The target was large ribosomal subunit protein bL12 from Vesicomyosocius okutanii subsp. Calyptogena okutanii.

Target sequence: MAKLTNEDILNAIADMSVIDVVELVSAMEEKFGVSATAVTPVAVVADVDNTVVEKDEFDIMLTSFGEKKVAVIKAVRSITGLGLKESKDMVESAPVVIKESASKIEAEDIERQLKEVGASVELK

Starting nanobody, numbered sequentially along the chain: QVQLVESGGGLVQAGGSLRLSCAASESLSNFLQVGWFRQAPGPEREFVATILLRKDDEYYRNSVKGRFTISRDNAKNTVYLQMNNMKPEDTAVYYCAAIEKDDGGDYYIFSYWGQGTQVTVSS

Predicted complex (target, then binder):
Amino acid sequence: MAKLTNEDILNAIADMSVIDVVELVSAMEEKFGVSATAVTPVAVVADVDNTVVEKDEFDIMLTSFGEKKVAVIKAVRSITGLGLKESKDMVESAPVVIKESASKIEAEDIERQLKEVGASVELK
Amino acid sequence: QVQLVESGGGLVQAGGSLRLSCAASESLSNFLQVGWFRQAPGPEREFVATILLRKDDEYYRNSVKGRFTISRDNAKNTVYLQMNNMKPEDTAVYYCAAIEKDDGGDYYIFSYWGQGTQVTVSS
């Protein structure tokens, strides 16, 4: 009554090529009805780039309203909730710091919206 | 209440120089930004020069670059505009304006304005 030991299995696998191992894995998937990839960890590529504290607070500078002043005023009103007069005053005063200490996500969102309507923006 | 007082305006011949002063009633450390604007005969006020007081970043209207210089003196709570090689098109009322750090909102505008000083450039 011969049972395969773990050592017998290891010896057989040690003699196999990479291609043979790949085929064995495929056969196991078919036999067991599962994907072997279901058990792979998320291989965190372990390059922990502790890119550290990227600056996480930004001052938002409207540097120019460009060619579409009215569109920029409307975008500023939408972004800031300021009234029409205050929004117009802000846009006409460029270059102007419009917000201090915004989060990266907020600052990039505001930058994108203003650039989309033709304004120039800097994050500082 | 913050007050800004401009001085140094007047009549100058083309090619001449003037220095404008903007004296603040508070320390300049209370401001994010101080700028100079001008209003020529006609309807629109236009940007001239501005300084971001935390990092001393300076911005200029293209037509004045190389001729005008903004600077500050923290001890005197004063921002200056040195205007060299002046041209008749520089004739305007010049205004100083400021953004205070605790302006009462999440978004900043120029909330404090001086009374203006007349600058006239004769040809």

All structures and binding effects described here were predicted by computation, and none was measured in a lab.

The first candidate, Y107E/Y108W in CDR3, was predicted to bind far worse than the starting nanobody. Binder Y107 had rested against target T80 and K99, while Y108 lay along I98, K99 and E100 and made a backbone-to-backbone hydrogen bond with I98. The variant could not be placed reliably on the target. Losing one ring and enlarging its neighbor may have spoiled that fit, but the two effects could not be separated.

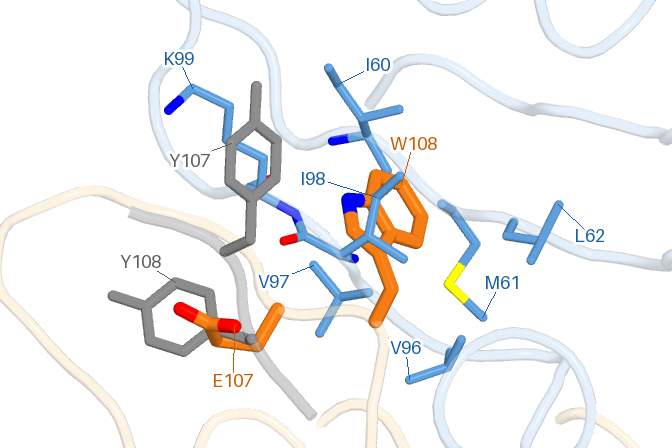
Y107E/Y108W laid onto the earlier pose near target V97, I98 and K99, with old side chains gray, new ones orange and target residues blue. These views use one predicted model apiece and draw its polar contacts as dashes; some don't hold up in repeat predictions, and the text doesn't count them.

With K55Y in place, the binder outperformed the starting design in the prediction. The original CDR2 lysine sat close to the target's own K55, pairing two positive charges. Tyrosine removed that pairing, hydrogen-bonded to target D59 and leaned against target K124, so it probably both relieved repulsion and added useful contact. This candidate became the template, the design on which further substitutions were made.

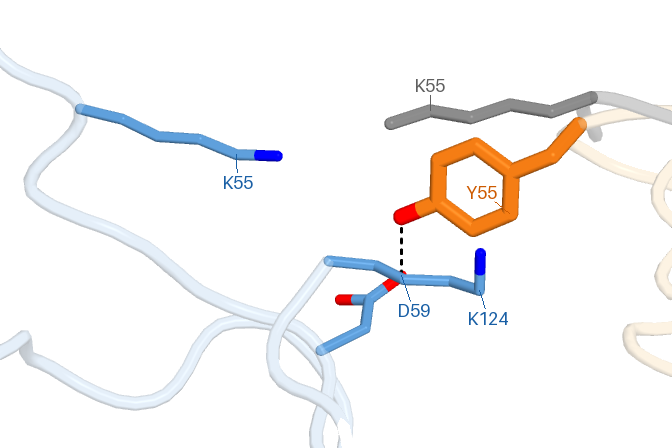
K55Y with target K55, D59 and K124.

The D57Y variant's predicted affinity sank far below the template's. Binder D57, also in CDR2, had formed a salt bridge with target K124. Tyrosine still touched that lysine but offered no opposite charge, which likely explains much of the drop. Binder L52 also lost touch with target V97 and K124, although binder L32 and Q33 picked up contact with V97.

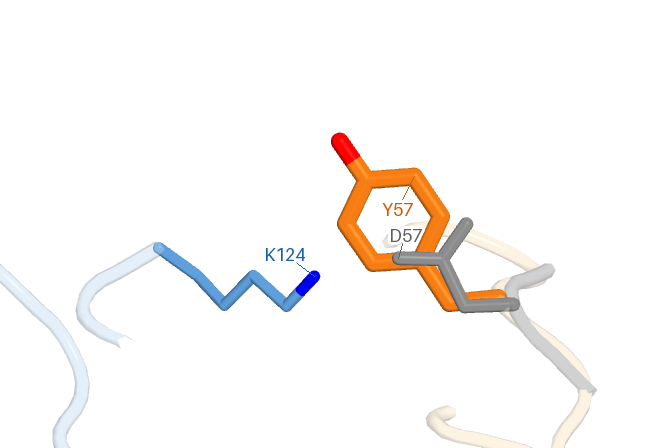
D57Y beside target K124.

Next to the template, the R54I/Y59D variant was predicted to bind far worse. In CDR2, R54 had formed salt bridges with target D59 and E100, and Y59 had covered target M61 and P95 while hydrogen-bonding to E122. No dependable pose emerged. Isoleucine cannot pair with acids, and aspartate is a poor partner for a nonpolar patch bordered by glutamate, so either substitution could have been responsible.

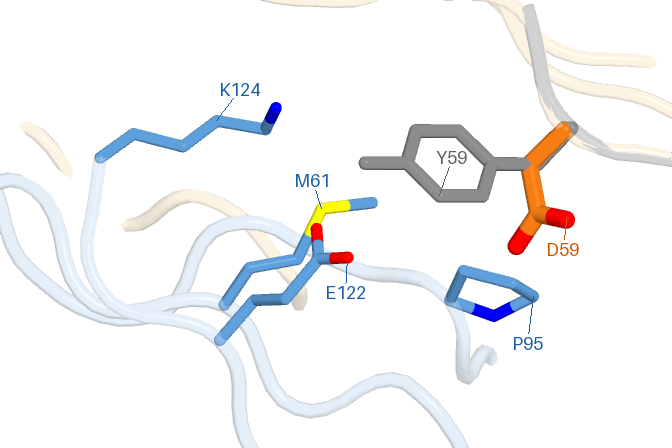
Y59D laid onto the earlier pose, with target M61, P95, E122 and K124.

Edited by L32I/G104R, the binder was expected to bind more strongly, and both substitutions entered the template. In CDR1, L32 had touched target E100, and isoleucine reached V97 as well. Position 104 in CDR3 made no lasting target contact as either glycine or arginine. A snugger nonpolar fit at 32 was a plausible cause, but neither substitution was tested alone.

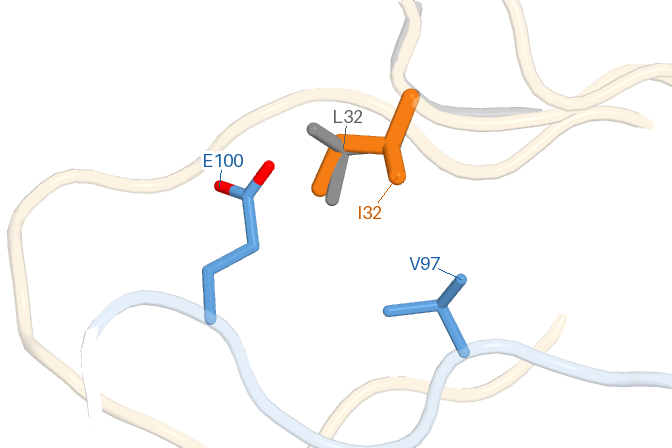
L32I with target V97 and E100.

K101R rendered the binder neither more nor less potent in the prediction. The CDR3 lysine had no persistent partner on the target, whereas arginine formed a salt bridge with target E100. That glutamate was already paired with binder R54, so another positive partner may have added little. The template stayed as it was.

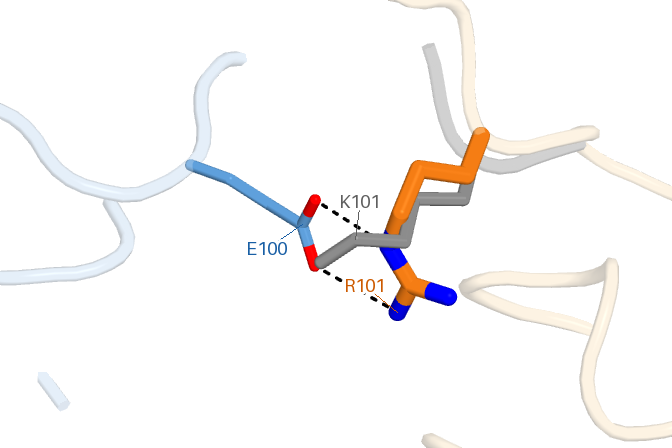
K101R and target E100.

F31L/I32L/Y55R/G105R also left predicted binding about level with the template, and was not kept. Binder position 31 stayed off the target, and leucine at 32 retained the contacts with target V97 and E100. R55 still lay against target K124 but lacked the tyrosine's hydrogen bond to D59, and binder R54 lost its bridge to D59 too.

In CDR3, the backbone hydrogen bond to target K99 passed from G105 to D106, while binder D103 came near the like-charged target E100. These shifts may have offset one another, or each may have mattered little.

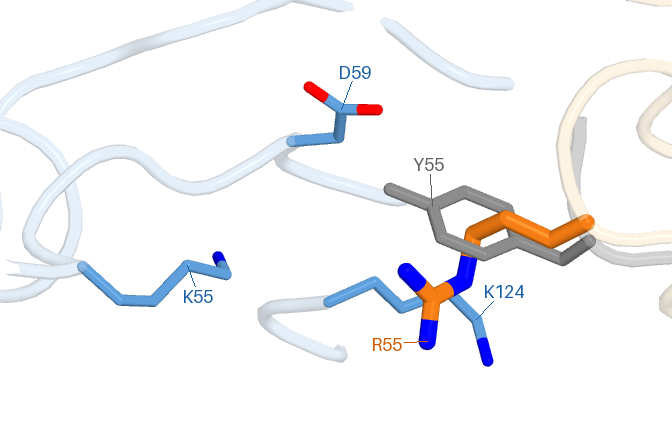
Y55R with target K55, D59 and K124.

With L52D/D57Y/D106E/Y108F in place, the modelled binder badly underperformed the template and had no trustworthy pose. Binder L52 had nestled among target M61, V97 and K124, a largely nonpolar setting for an aspartate. D57Y, already very costly alone, again removed the acid that paired with K124. Phenylalanine at 108 lacked the hydroxyl that could hydrogen-bond to target E100, and binder D106 had only grazed I98 and K99. The result said little about those CDR3 substitutions individually.

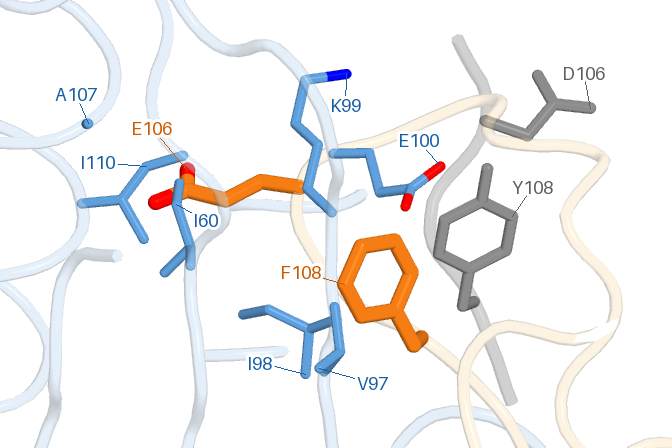
Y108F and D106E laid onto the earlier pose, near target V97, I98, K99 and E100.

The L52V variant's predicted affinity stayed level with the template's. The shorter side chain no longer reached target K124 but still met M61 and V97, suggesting that those nonpolar contacts were the important ones for this CDR2 position. Leucine was retained.

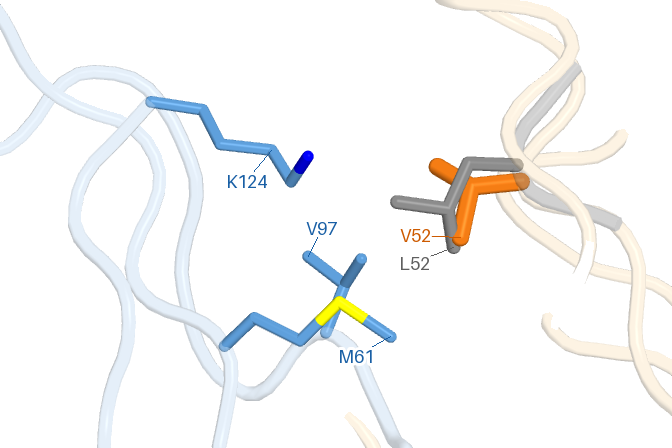
L52V with target M61, V97 and K124.

Next to the template, D57S/Y107K bound far worse in the prediction. Serine reduced the salt bridge with target K124 to a hydrogen bond. Binder Y107 had lain against target T80, K99 and I110, whereas lysine only brushed E100. The binder's backbone hydrogen bonds from G105 to K99 and from Y108 to I98 also disappeared, and Y108 bonded to the backbone of E100 instead. CDR3 seemed to have slipped along the target strand, though either substitution could have driven the loss.

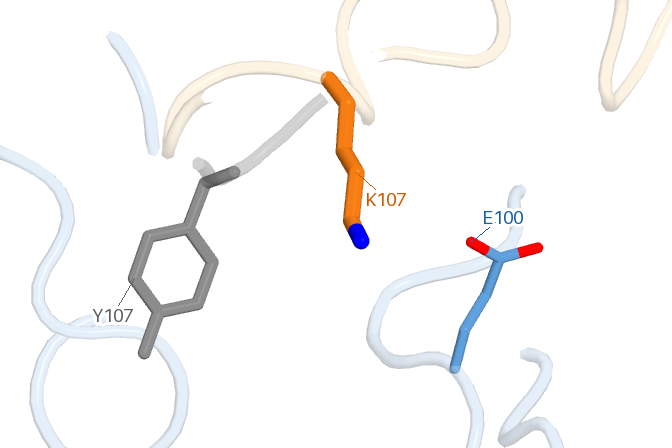
Y107K near target E100, with the old binder laid onto the new pose.

Edited by L52M, the binder was expected to bind less strongly. Methionine kept target M61 and V97, gave up K124 and reached P95. Valine had lost K124 without penalty, so the contacts alone did not explain the decline. The longer, more flexible chain may have fitted this spot less well than a compact, branched one.

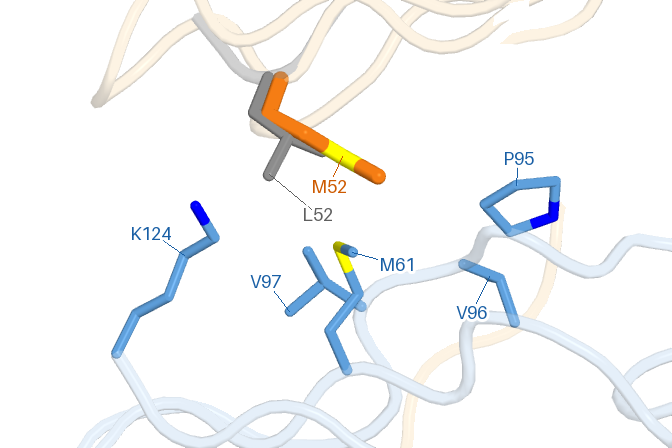
L52M with target M61, P95, V97 and K124.

Y55Q/Y59S rendered the binder much less potent in the prediction. Glutamine preserved the hydrogen bond to target D59 but not the contact with K124. Serine hardly reached target M61 and P95 and lost the hydrogen bond to E122. Removing the broad ring at binder position 59 looked like the larger sacrifice, although it was not isolated.

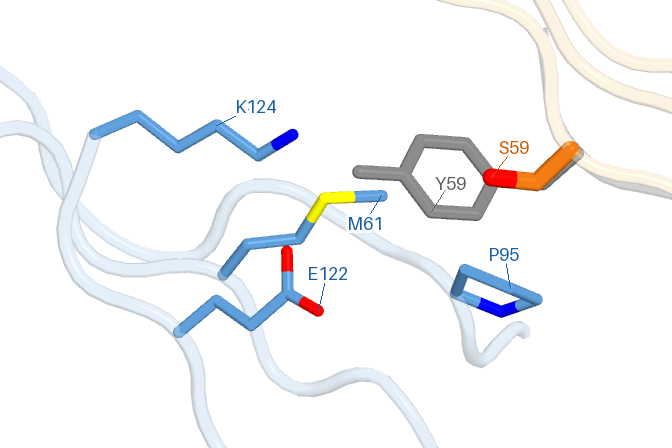
Y59S with target M61, P95, E122 and K124.

L52E made the binder's predicted binding far worse, and no convincing pose was found. Leucine had sat against target M61, V97 and K124. Glutamate might seem a good partner for that lysine, but it probably meant burying a charge against methionine and valine. Of the single substitutions at 52, the nonpolar ones had fared much better.

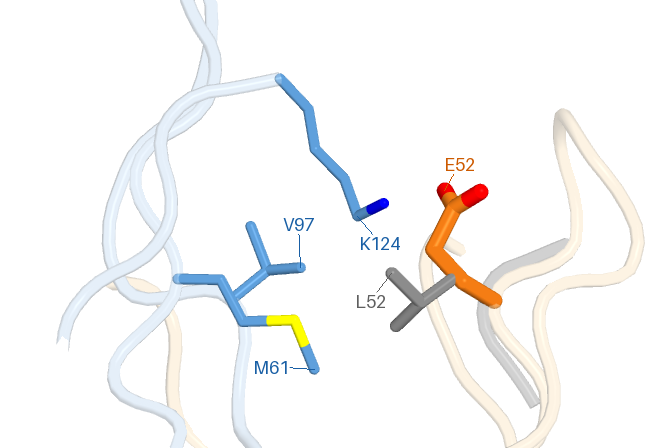
L52E laid onto the earlier pose, with target M61, V97 and K124.

With Q33W/D106E/Y107S/Y108K in place, the binder was predicted to fall far short of the template and could not be positioned with confidence. Q33 in CDR1 had hydrogen-bonded to the backbone of target P95 and V97, an arrangement that bulky tryptophan was unlikely to reproduce. CDR3 also lost both tyrosine rings, which had covered target T80, I110 and the stretch from V97 to E100, while D106 had been only marginally involved. No single substitution could be blamed.

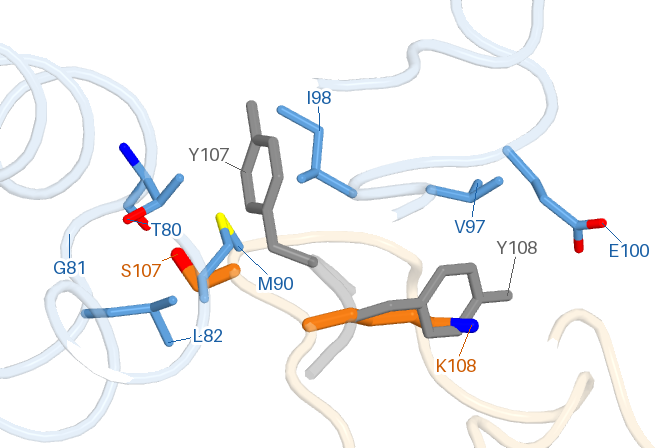
Y107S and Y108K laid onto the earlier pose, near target T80, V97, I98 and E100.

The F31L/K101R/G105R/I109Y variant's predicted affinity rose above the template's, and the whole set was kept. In CDR3, I109 had touched only target M90, while tyrosine extended to L82 and E86 as well. R101 lay against target E100 and formed a salt bridge with it. Binder L31 and R105 made no sustained contact, and D106 took over the backbone hydrogen bond to K99 from position 105.

In exchange, binder Y107 lost target I110, and Y108 lost its contact with K99 and its hydrogen bond to E100. The other substitutions had all appeared in neutral candidates, which made I109Y the likeliest contributor, but it was never tested alone.

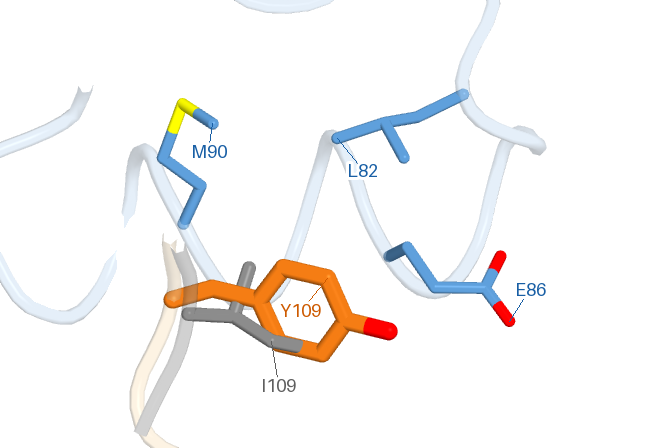
I109Y with target L82, E86 and M90.

That candidate was the best overall. It carried F31L/L32I/K55Y/K101R/G104R/G105R/I109Y, had a confidently modelled interface and was predicted to bind far better than the starting nanobody.

Final sequence: QVQLVESGGGLVQAGGSLRLSCAASESLSNLIQVGWFRQAPGPEREFVATILLRYDDEYYRNSVKGRFTISRDNAKNTVYLQMNNMKPEDTAVYYCAAIERDDRRDYYYFSYWGQGTQVTVSS

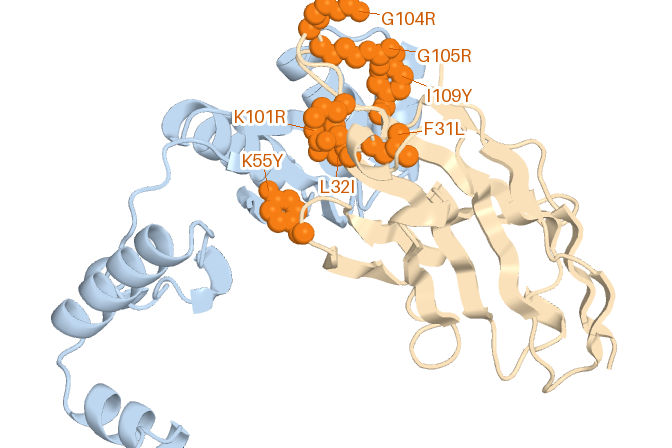
The final complex, with the target pale blue, the binder pale orange and side chains that differ from the start shown as orange spheres.

Taken together, the predictions favored a binder that gripped the target's V96 to E100 strand and the surfaces on either side. In CDR2, that meant a compact nonpolar residue at 52, leucine or valine, against target M61 and V97, and an aspartate at 57 for target K124. Tyrosine at 55 was preferred to lysine, although arginine was tolerated in a combined variant. Binder R54, paired with target D59 and E100, and Y59, lying over M61 and P95, also looked worth keeping, on evidence from double substitutions.

In CDR3, the favored design had tyrosines at 107, 108 and 109: the first against target T80 and K99, the second backbone-bonded to I98, and the third spanning L82, E86 and M90. In CDR1, it had a branched nonpolar residue at 32 and a glutamine at 33 to bond with the target backbone. Binder F37, F47 and F110 met target S93, P95 and V96, and binder E44 paired with target K69, but none of these was varied.

The predictions argued against an acid or methionine at 52, removing the charge at 57, and leaving a lysine next to the target's K55. Every candidate that replaced binder Y59, Y107 or Y108 was also predicted to bind far worse, though always with other substitutions present.